Designing a minibinder for a Bacteroidota N-acetyltransferase domain-containing protein

The surface this binder covers is made mostly of loops and helices, where exposed nonpolar side chains lie among polar and charged groups. It belongs to an N-acetyltransferase domain-containing protein from Bacteroidota, and the binder is a helical miniprotein of 68 residues.

Target sequence: MKISSEEIILQTTSSDDTELRRLLEDYHDIKYMSEKRLYPSAMPSEYVFRIEAGSNLIGEASLTNIKWLNRKSELSLALSPAYYRKGYGSIALKLLIGFAFDTMNFHRLEAEIVEENTASLTLFRKAGFIMEGRLREAKYINGKYQDILRYGLLREEYNPEWMAISDSIL

Starting binder: ESLVERYKKMGPGAVAELESDLKQLIKNFEELLEFLKKSKYLSEEDKEDEKKFAESAIEWSKEQLKEI

Predicted starting complex, target first:
């Protein structure tokens, strides 16, 4: 595929483009290179957990897109609707944050939340996540484009004492 | 093609950055080993499994450094 305007041409290429590879081989600022190039394929890029309440399977919690050099991960939770509004999301989130920071020594956790998902927004804000950006019209839901909100939590901002588990239980 | 061979083709500046990143990875995983000892979330069996991963990652990183 080829796209052009004036003296500039954009042309599709592949990983086999030896001319392009040679042109870029002397690029001295490799800190823009993907961190994935530093890991064997067997290094985990995710931890996926079943969430169980007593003997019941109620959902999934995960750390995904793990960057071991930068010590960061995406975080997500999904509960079956049958278990909503019972405080289980808050407990699972606290456990996953504690695992990431206190066991796995991560520096940073990230989350994406669709703007209309006010329950998740409330949960993550109470856990201390800070909004860092708005991805305008990033997701199509129910006939319209919704914004996605990006949230972050740094290890130094983590405080288990003010996490909202007791509020949700009450 | 090995990771080190690819970086050598990119030039000596790229190799220096790779060396620095591999040393930082070793440090990160050595710190992870210390955090595992203190974990209240994992069973002793799960701690041992994560320890084996971290030690394998350290060893792989050291092997890459020897290729430089």
């Amino acid at each position: 595929m080829k796209i052009s305007s004036e003296e500039i041409i954009l042309q599709t290429t592949s990983s086999d483009d030896t001319e392009l590879r040679r042109l870029l081989e002397d690029y001295h600022d490799i800190k823009y290179m993907s961190e994935k190039r530093l890991y064997p394929s067997a290094m985990p890029s995710e931890y996926v957990f079943r969430i169980e309440a007593g003997s019941n399977l109620i959902g999934e919690a995960s750390l995904t897109n793990i960057k071991w050099l930068n010590r960061k991960s995406e975080l997500s939770l999904a509960l079956s609707p049958a278990y909503y509004r019972k405080g289980y999301g808050s407990i699972a989130l606290k456990l996953l944050i504690g695992f990431a920071f206190d066991t796995m020594n991560f520096h940073r956790l990230e989350a994406e939340i669709v703007e209309e998902n006010t329950a998740s927004l409330t949960l993550f804000r109470k856990a201390g996540f800070i909004m860092e950006g708005r991805l305008r019209e990033a997701k199509y839901i129910n006939g319209k484009y919704q914004d996605i909100l990006r949230y972050g939590l740094l290890r130094e901002e983590y405080n288990p004492e003010w996490m909202a588990i007791s509020d949700s239980i009450l | 093609e090995s990771l080190v061979e690819r970086y050598k083709k990119m030039g000596p500046g790229a190799v220096a950055e790779l060396e620095s990143d591999l040393k930082q990875l070793i440090k990160n995983f050595e710190e992870l080993l210390e955090f595992l000892k203190k974990s209240k979330y994992l069973s002793e069996e799960d701690k041992e499994d994560e320890k084996k991963f971290a030690e394998s990652a350290i060893e792989w990183s050291k092997e890459q450094l020897k290729e430089i």

All structures and binding effects here are computed, not measured, and may be mistaken. Each mutant is made from and compared with the reference, the best design so far. Residues belong to the binder unless identified as the target's.

Is the mutant with L25F and E50Y worth pursuing for binding?

Result: No, it is predicted to bind far worse, and the reference stays. L25 in helix 2 rests against target W68 and L69, while E50 in helix 3 hydrogen-bonds to target Y47. The mutant cannot be placed reliably on the target. The bulkier rings may not fit, but neither change can be blamed alone.

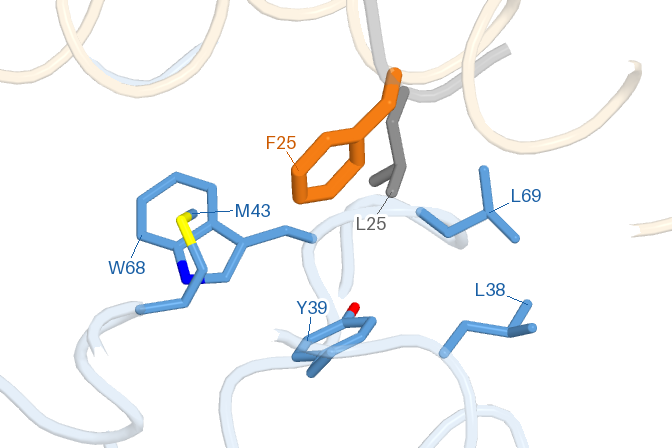
L25F near target L38, W68 and L69, with the old side chain gray, the new one orange and target residues blue. In every panel, a dashed line is a polar contact in that particular model; the text follows the consensus of the predictions, so the two can differ.

What verdict would you give E17R for binding the target?

Result: Neutral; predicted binding is flat, and the change is dropped. E17 in helix 2 lies against target I30, whereas arginine hydrogen-bonds to the backbone of target I30 and K31. Elsewhere, W60 loses touch with target Y39. The site appears to accept either charge.

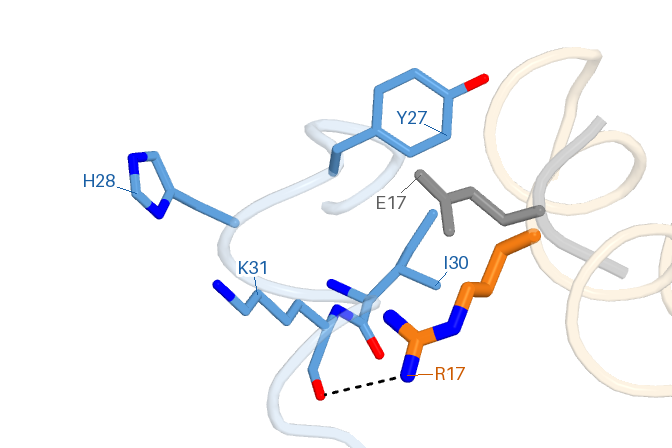
E17R beside target Y27, H28, I30 and K31.

Is the effect of K9Y with F35H on affinity enhancing, neutral or detrimental?

Result: Enhancing, by prediction, and this mutant becomes the reference. In helix 1, K9 only grazes target E25, while tyrosine hydrogen-bonds to target T18. In helix 2, F35 contacts target D102, N105 and R155; histidine sits against target T103 and N105 and hydrogen-bonds to the latter. A polar ring plausibly suits this polar patch, though either change could supply the gain.

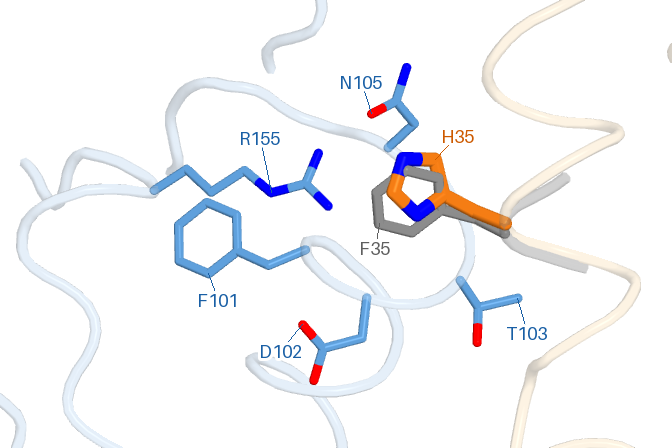
F35H among target D102, T103, N105 and R155.

Would you rate N28Q as positive, negative or null for affinity?

Result: Negative, the prediction suggests, so asparagine stays. N28 in helix 2 hydrogen-bonds to the backbone of target W68 and L69 and leans on target R71. Glutamine loses the bond to target W68, probably because its longer side chain misplaces the amide. New contacts elsewhere, with target P40 and M43, do not make up for it.

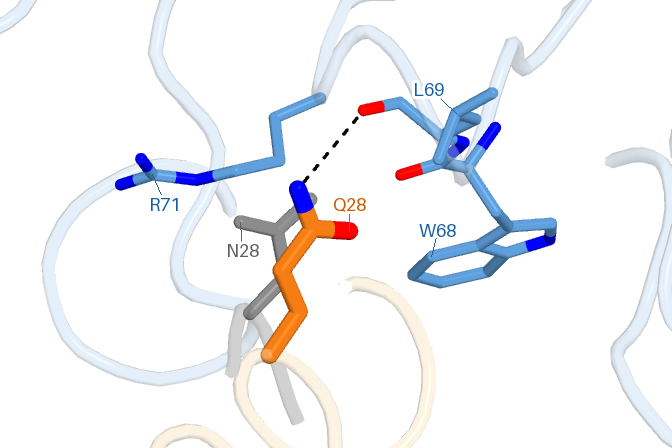
N28Q with target W68, L69 and R71.

Is the D21N mutant worth pursuing?

Result: Not for binding, which is predicted to be about the same, so it is set aside. Both side chains lie against target L38 and L69 from helix 2, suggesting that this contact does not need the negative charge.

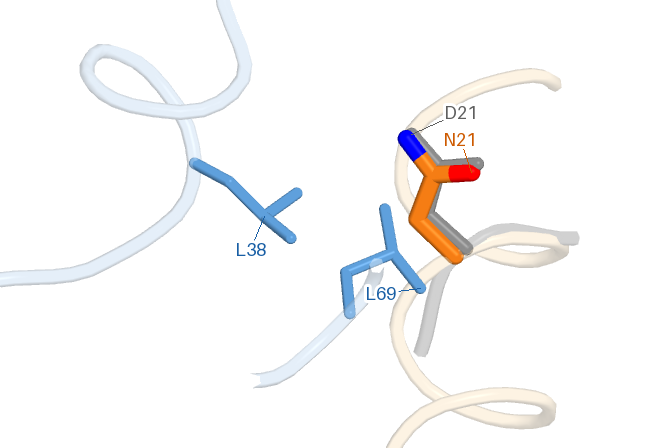
D21N next to target L38 and L69.

What is your verdict on L42Q?

Result: Unfavorable; predicted binding falls sharply, and leucine is retained. From the loop between helices 2 and 3, L42 nestles against target F99 and T103. Glutamine keeps only the former contact, the binder shifts, and Y41 loses touch with target F99. A polar amide seems a poor substitute on this hydrophobic patch.

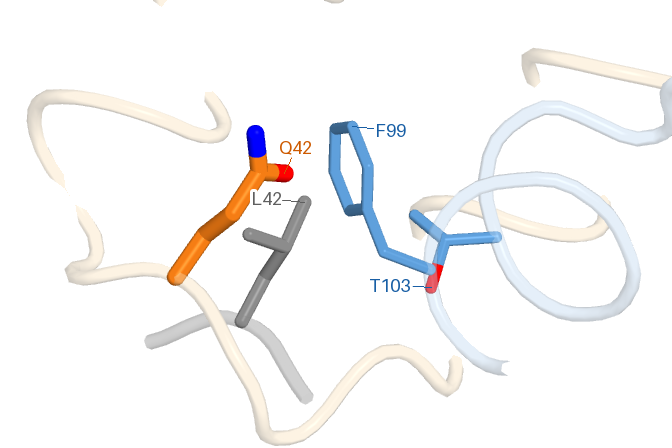
L42Q facing target F99 and T103.

How would you classify G13D: enhancing, neutral or detrimental?

Result: Neutral for computed affinity, leaving the reference as it is. G13, early in helix 2, only brushes target H28, and aspartate finds no lasting partner.

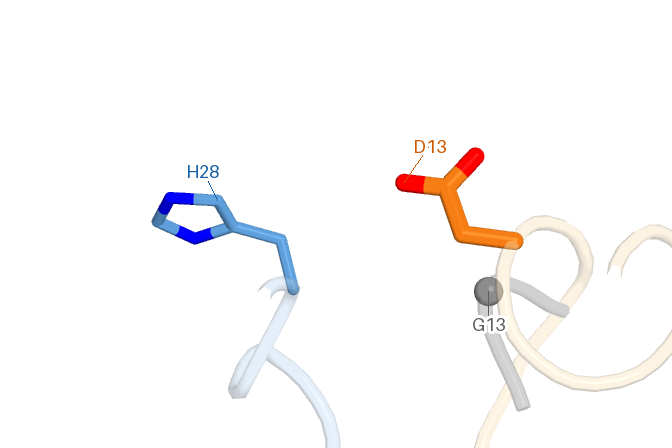
G13D near target H28.

Is W60V positive, negative or null for affinity?

Result: Null, as modelled, and it is not carried forward. W60 in helix 3 spans target L38, P40 and M43, while valine reaches only target P40. The broad reach of the ring apparently adds little.

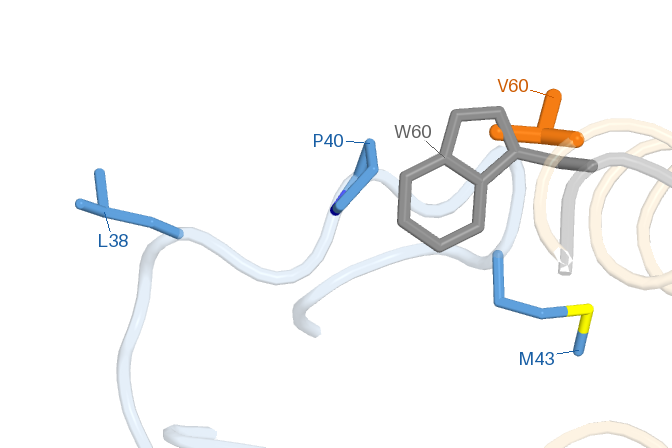
W60V with target L38, P40 and M43.

Is L32D combined with A57F worth pursuing for binding?

Result: No, it is expected to bind much worse and is discarded. L32 in helix 2 meets target M104. Aspartate trades that for a salt bridge to target R71 and a hydrogen bond to target N105, while E31 loses its own bond to that asparagine and H35 leaves target T103. In helix 3, A57 scarcely reaches target M43, whereas phenylalanine covers target P40, A42, M43 and P44. Y7 and D21 also engage target R37. Burying a charge may cost more than all these gains repay, or the new ring may crowd the interface; the pair cannot distinguish the two.

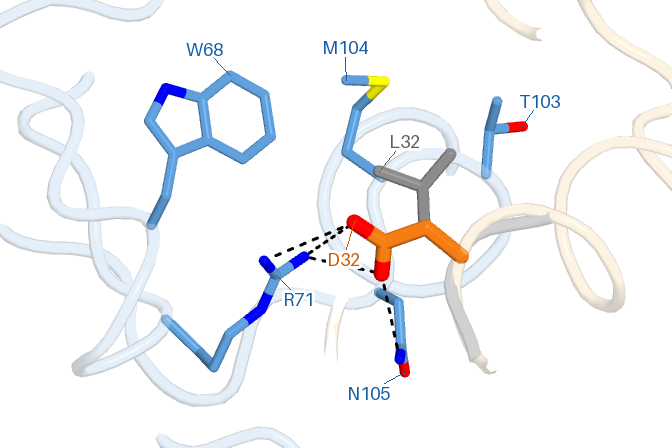
L32D among target W68, R71, M104 and N105.

What verdict does G13T earn?

Result: Neutral; modelled binding holds level, so glycine remains. Threonine replaces a glancing contact with target H28 by a hydrogen bond to target D26. At the interface edge, such a bond may be worth little more than one to water.

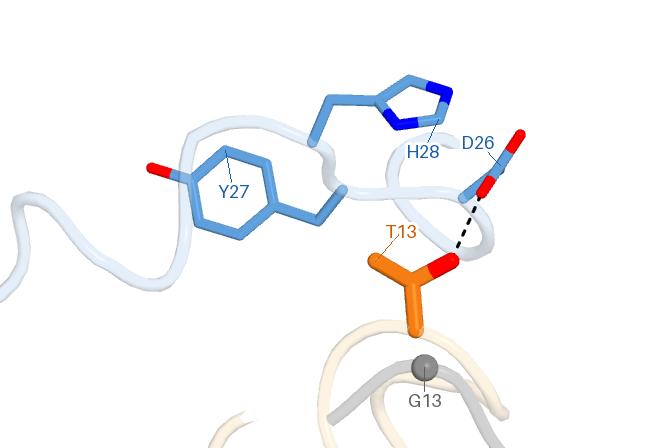
G13T beside target D26, Y27 and H28.

Is L25Y together with L42Y enhancing, neutral or detrimental?

Result: Strongly detrimental to predicted affinity, and neither change is kept. In the reference, L25 contacts target Y39, W68 and L69, and L42 contacts target F99 and T103. No dependable bound arrangement emerges for the mutant. Both sites may prefer a compact nonpolar side chain, which fits the earlier mutants there, but the share of each change is unknown.

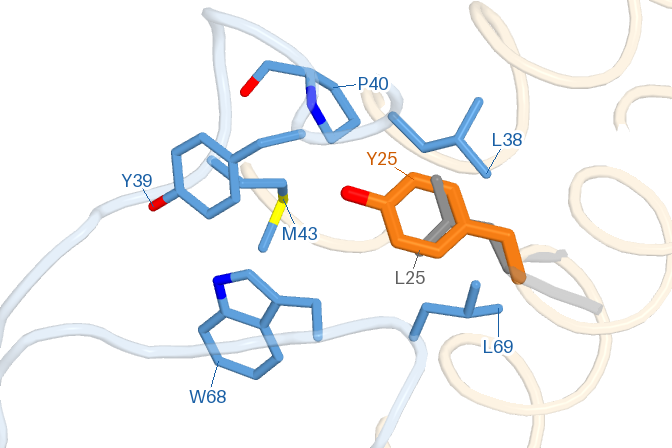
L25Y near target Y39, P40, W68 and L69.

How would you rate F53K for affinity: positive, negative or null?

Result: Positive, according to the prediction, and it joins K9Y and F35H in the reference. F53 in helix 3 presses against target M43, P44 and W68, whereas lysine only skims target A42, M43 and P44. Meanwhile, L25 and F29 gain contact with target P40, and A57 with target M43. Removing the ring may let these neighbors settle closer. However, the same gains accompany N28Q, so they cannot fully explain the outcome.

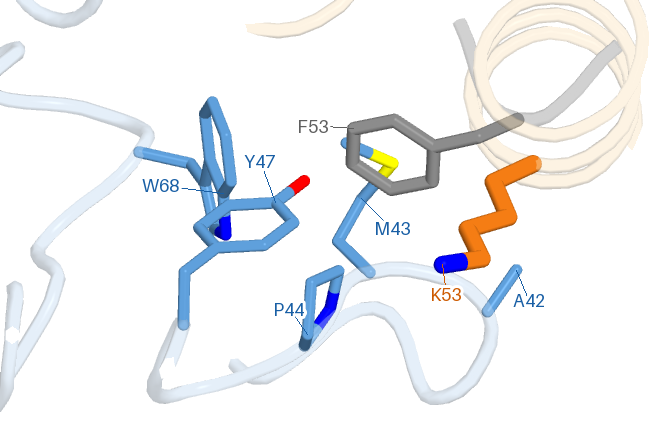
F53K with target A42, M43, P44 and W68.

Is the mutant with G13K and D21N worth pursuing?

Result: Not for binding; the prediction hardly moves, and the reference stands. Neither glycine nor lysine at position 13 holds a steady contact, and N21 still touches target L38 and L69. Elsewhere, R6 approaches the like charges of target R21 and R37, L25 and F29 leave target P40, and L25 meets target Y39, with no evident net effect.

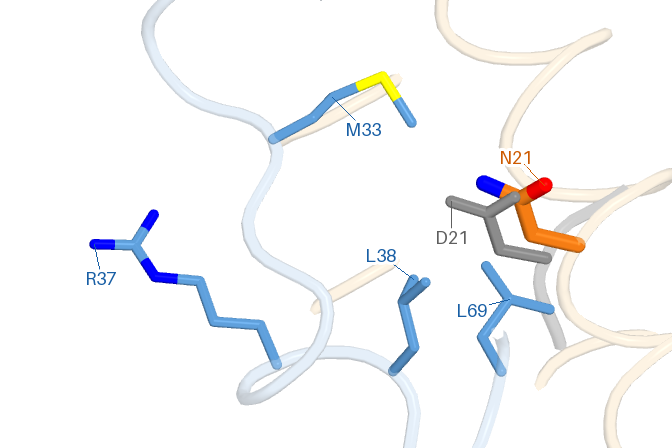
D21N among target M33, R37, L38 and L69.

What verdict would you give D21N alone, now that the reference carries F53K?

Result: Neutral again; computed binding is flat, and aspartate stays. The contacts with target L38 and L69 persist, although L25 slips away from target P40.

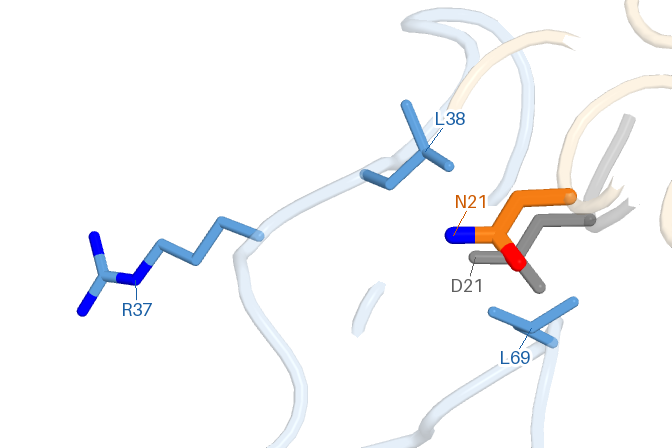
D21N beside target R37, L38 and L69.

Would you class A54V as enhancing, neutral or detrimental?

Result: Neutral for predicted affinity, so it is not adopted. Valine firms up the faint contact that A54 in helix 3 makes with target M43, and L32 gains contact with target W68. There seems to be room for the extra bulk, but no reward.

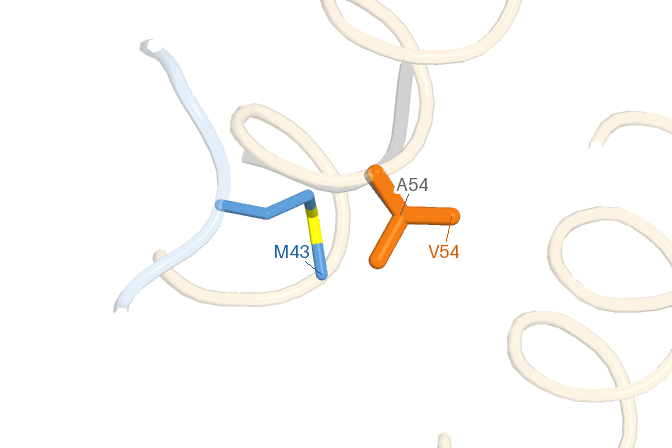
A54V next to target M43.

Does E17M rate as positive, negative or null for affinity?

Result: Null, by prediction, and glutamate is retained. Methionine still lies along target I30 and K31 and adds target Y27, but gives up a hydrogen bond to the backbone of target K31. The gain and loss may cancel.

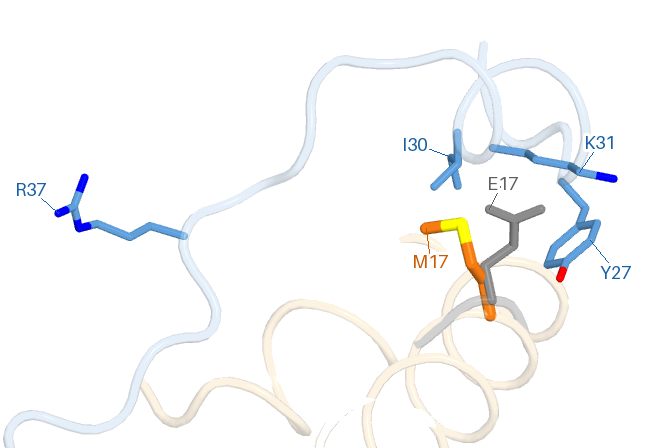
E17M with target Y27, I30, K31 and R37.

Is P12G worth pursuing for binding?

Result: No, expected binding is essentially unchanged, and the reference remains. Near the start of helix 2, proline and glycine alike make only fleeting contact with target E25.

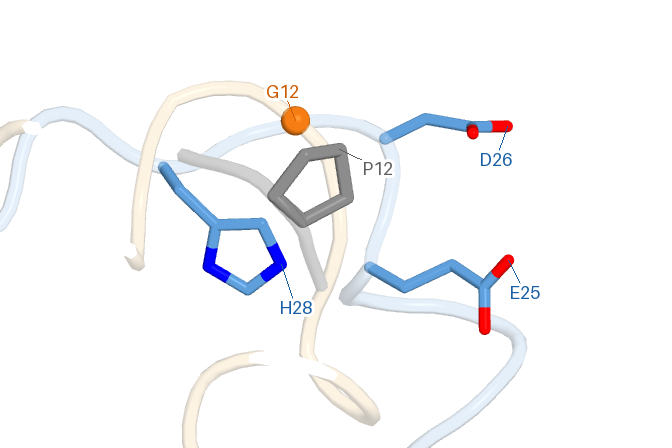
P12G near target E25, D26 and H28.

The best design overall carries K9Y, F35H and F53K. It is predicted to bind far better than the starting binder, and its interface is modelled with confidence.

Final binder: ESLVERYKYMGPGAVAELESDLKQLIKNFEELLEHLKKSKYLSEEDKEDEKKKAESAIEWSKEQLKEI

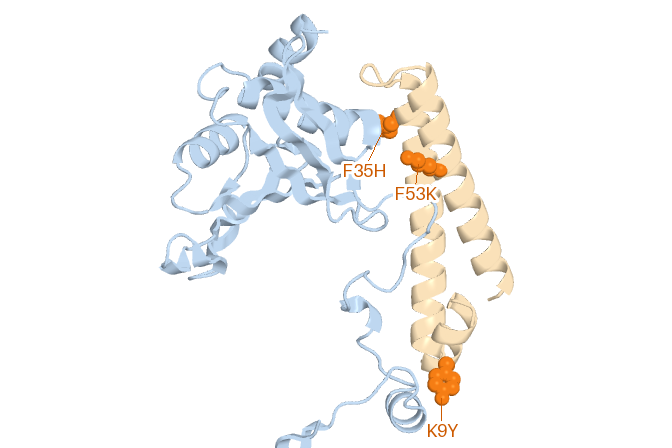
The final complex, with the target pale blue, the binder pale orange and the side chains of K9Y, F35H and F53K as orange spheres.

For this target, the predictions favor a nonpolar core on helix 2: L25 and F29 against the surface around target P40 and W68, and L32 against target M104. Alongside it, they prefer asparagine to glutamine at position 28 for bonding to the target backbone. In the following loop, Y41 and L42 cover target F99, and leucine is strongly preferred to glutamine at position 42. S39 and E50 add hydrogen bonds to target T103 and Y47, respectively, though neither is tested alone.

The predictions also favor the hydrogen-bonding rings of Y9 and H35, taken as a pair, and lysine over phenylalanine at position 53. Positions 12, 13, 17, 21, 54 and 60 tolerate the changes tried without benefit. Aromatic rings at 25, 42, 50 and 57 and a negative charge at 32 are best avoided, with the caution that each appears only in a double mutant. Extra contacts alone are no guarantee of better predicted binding.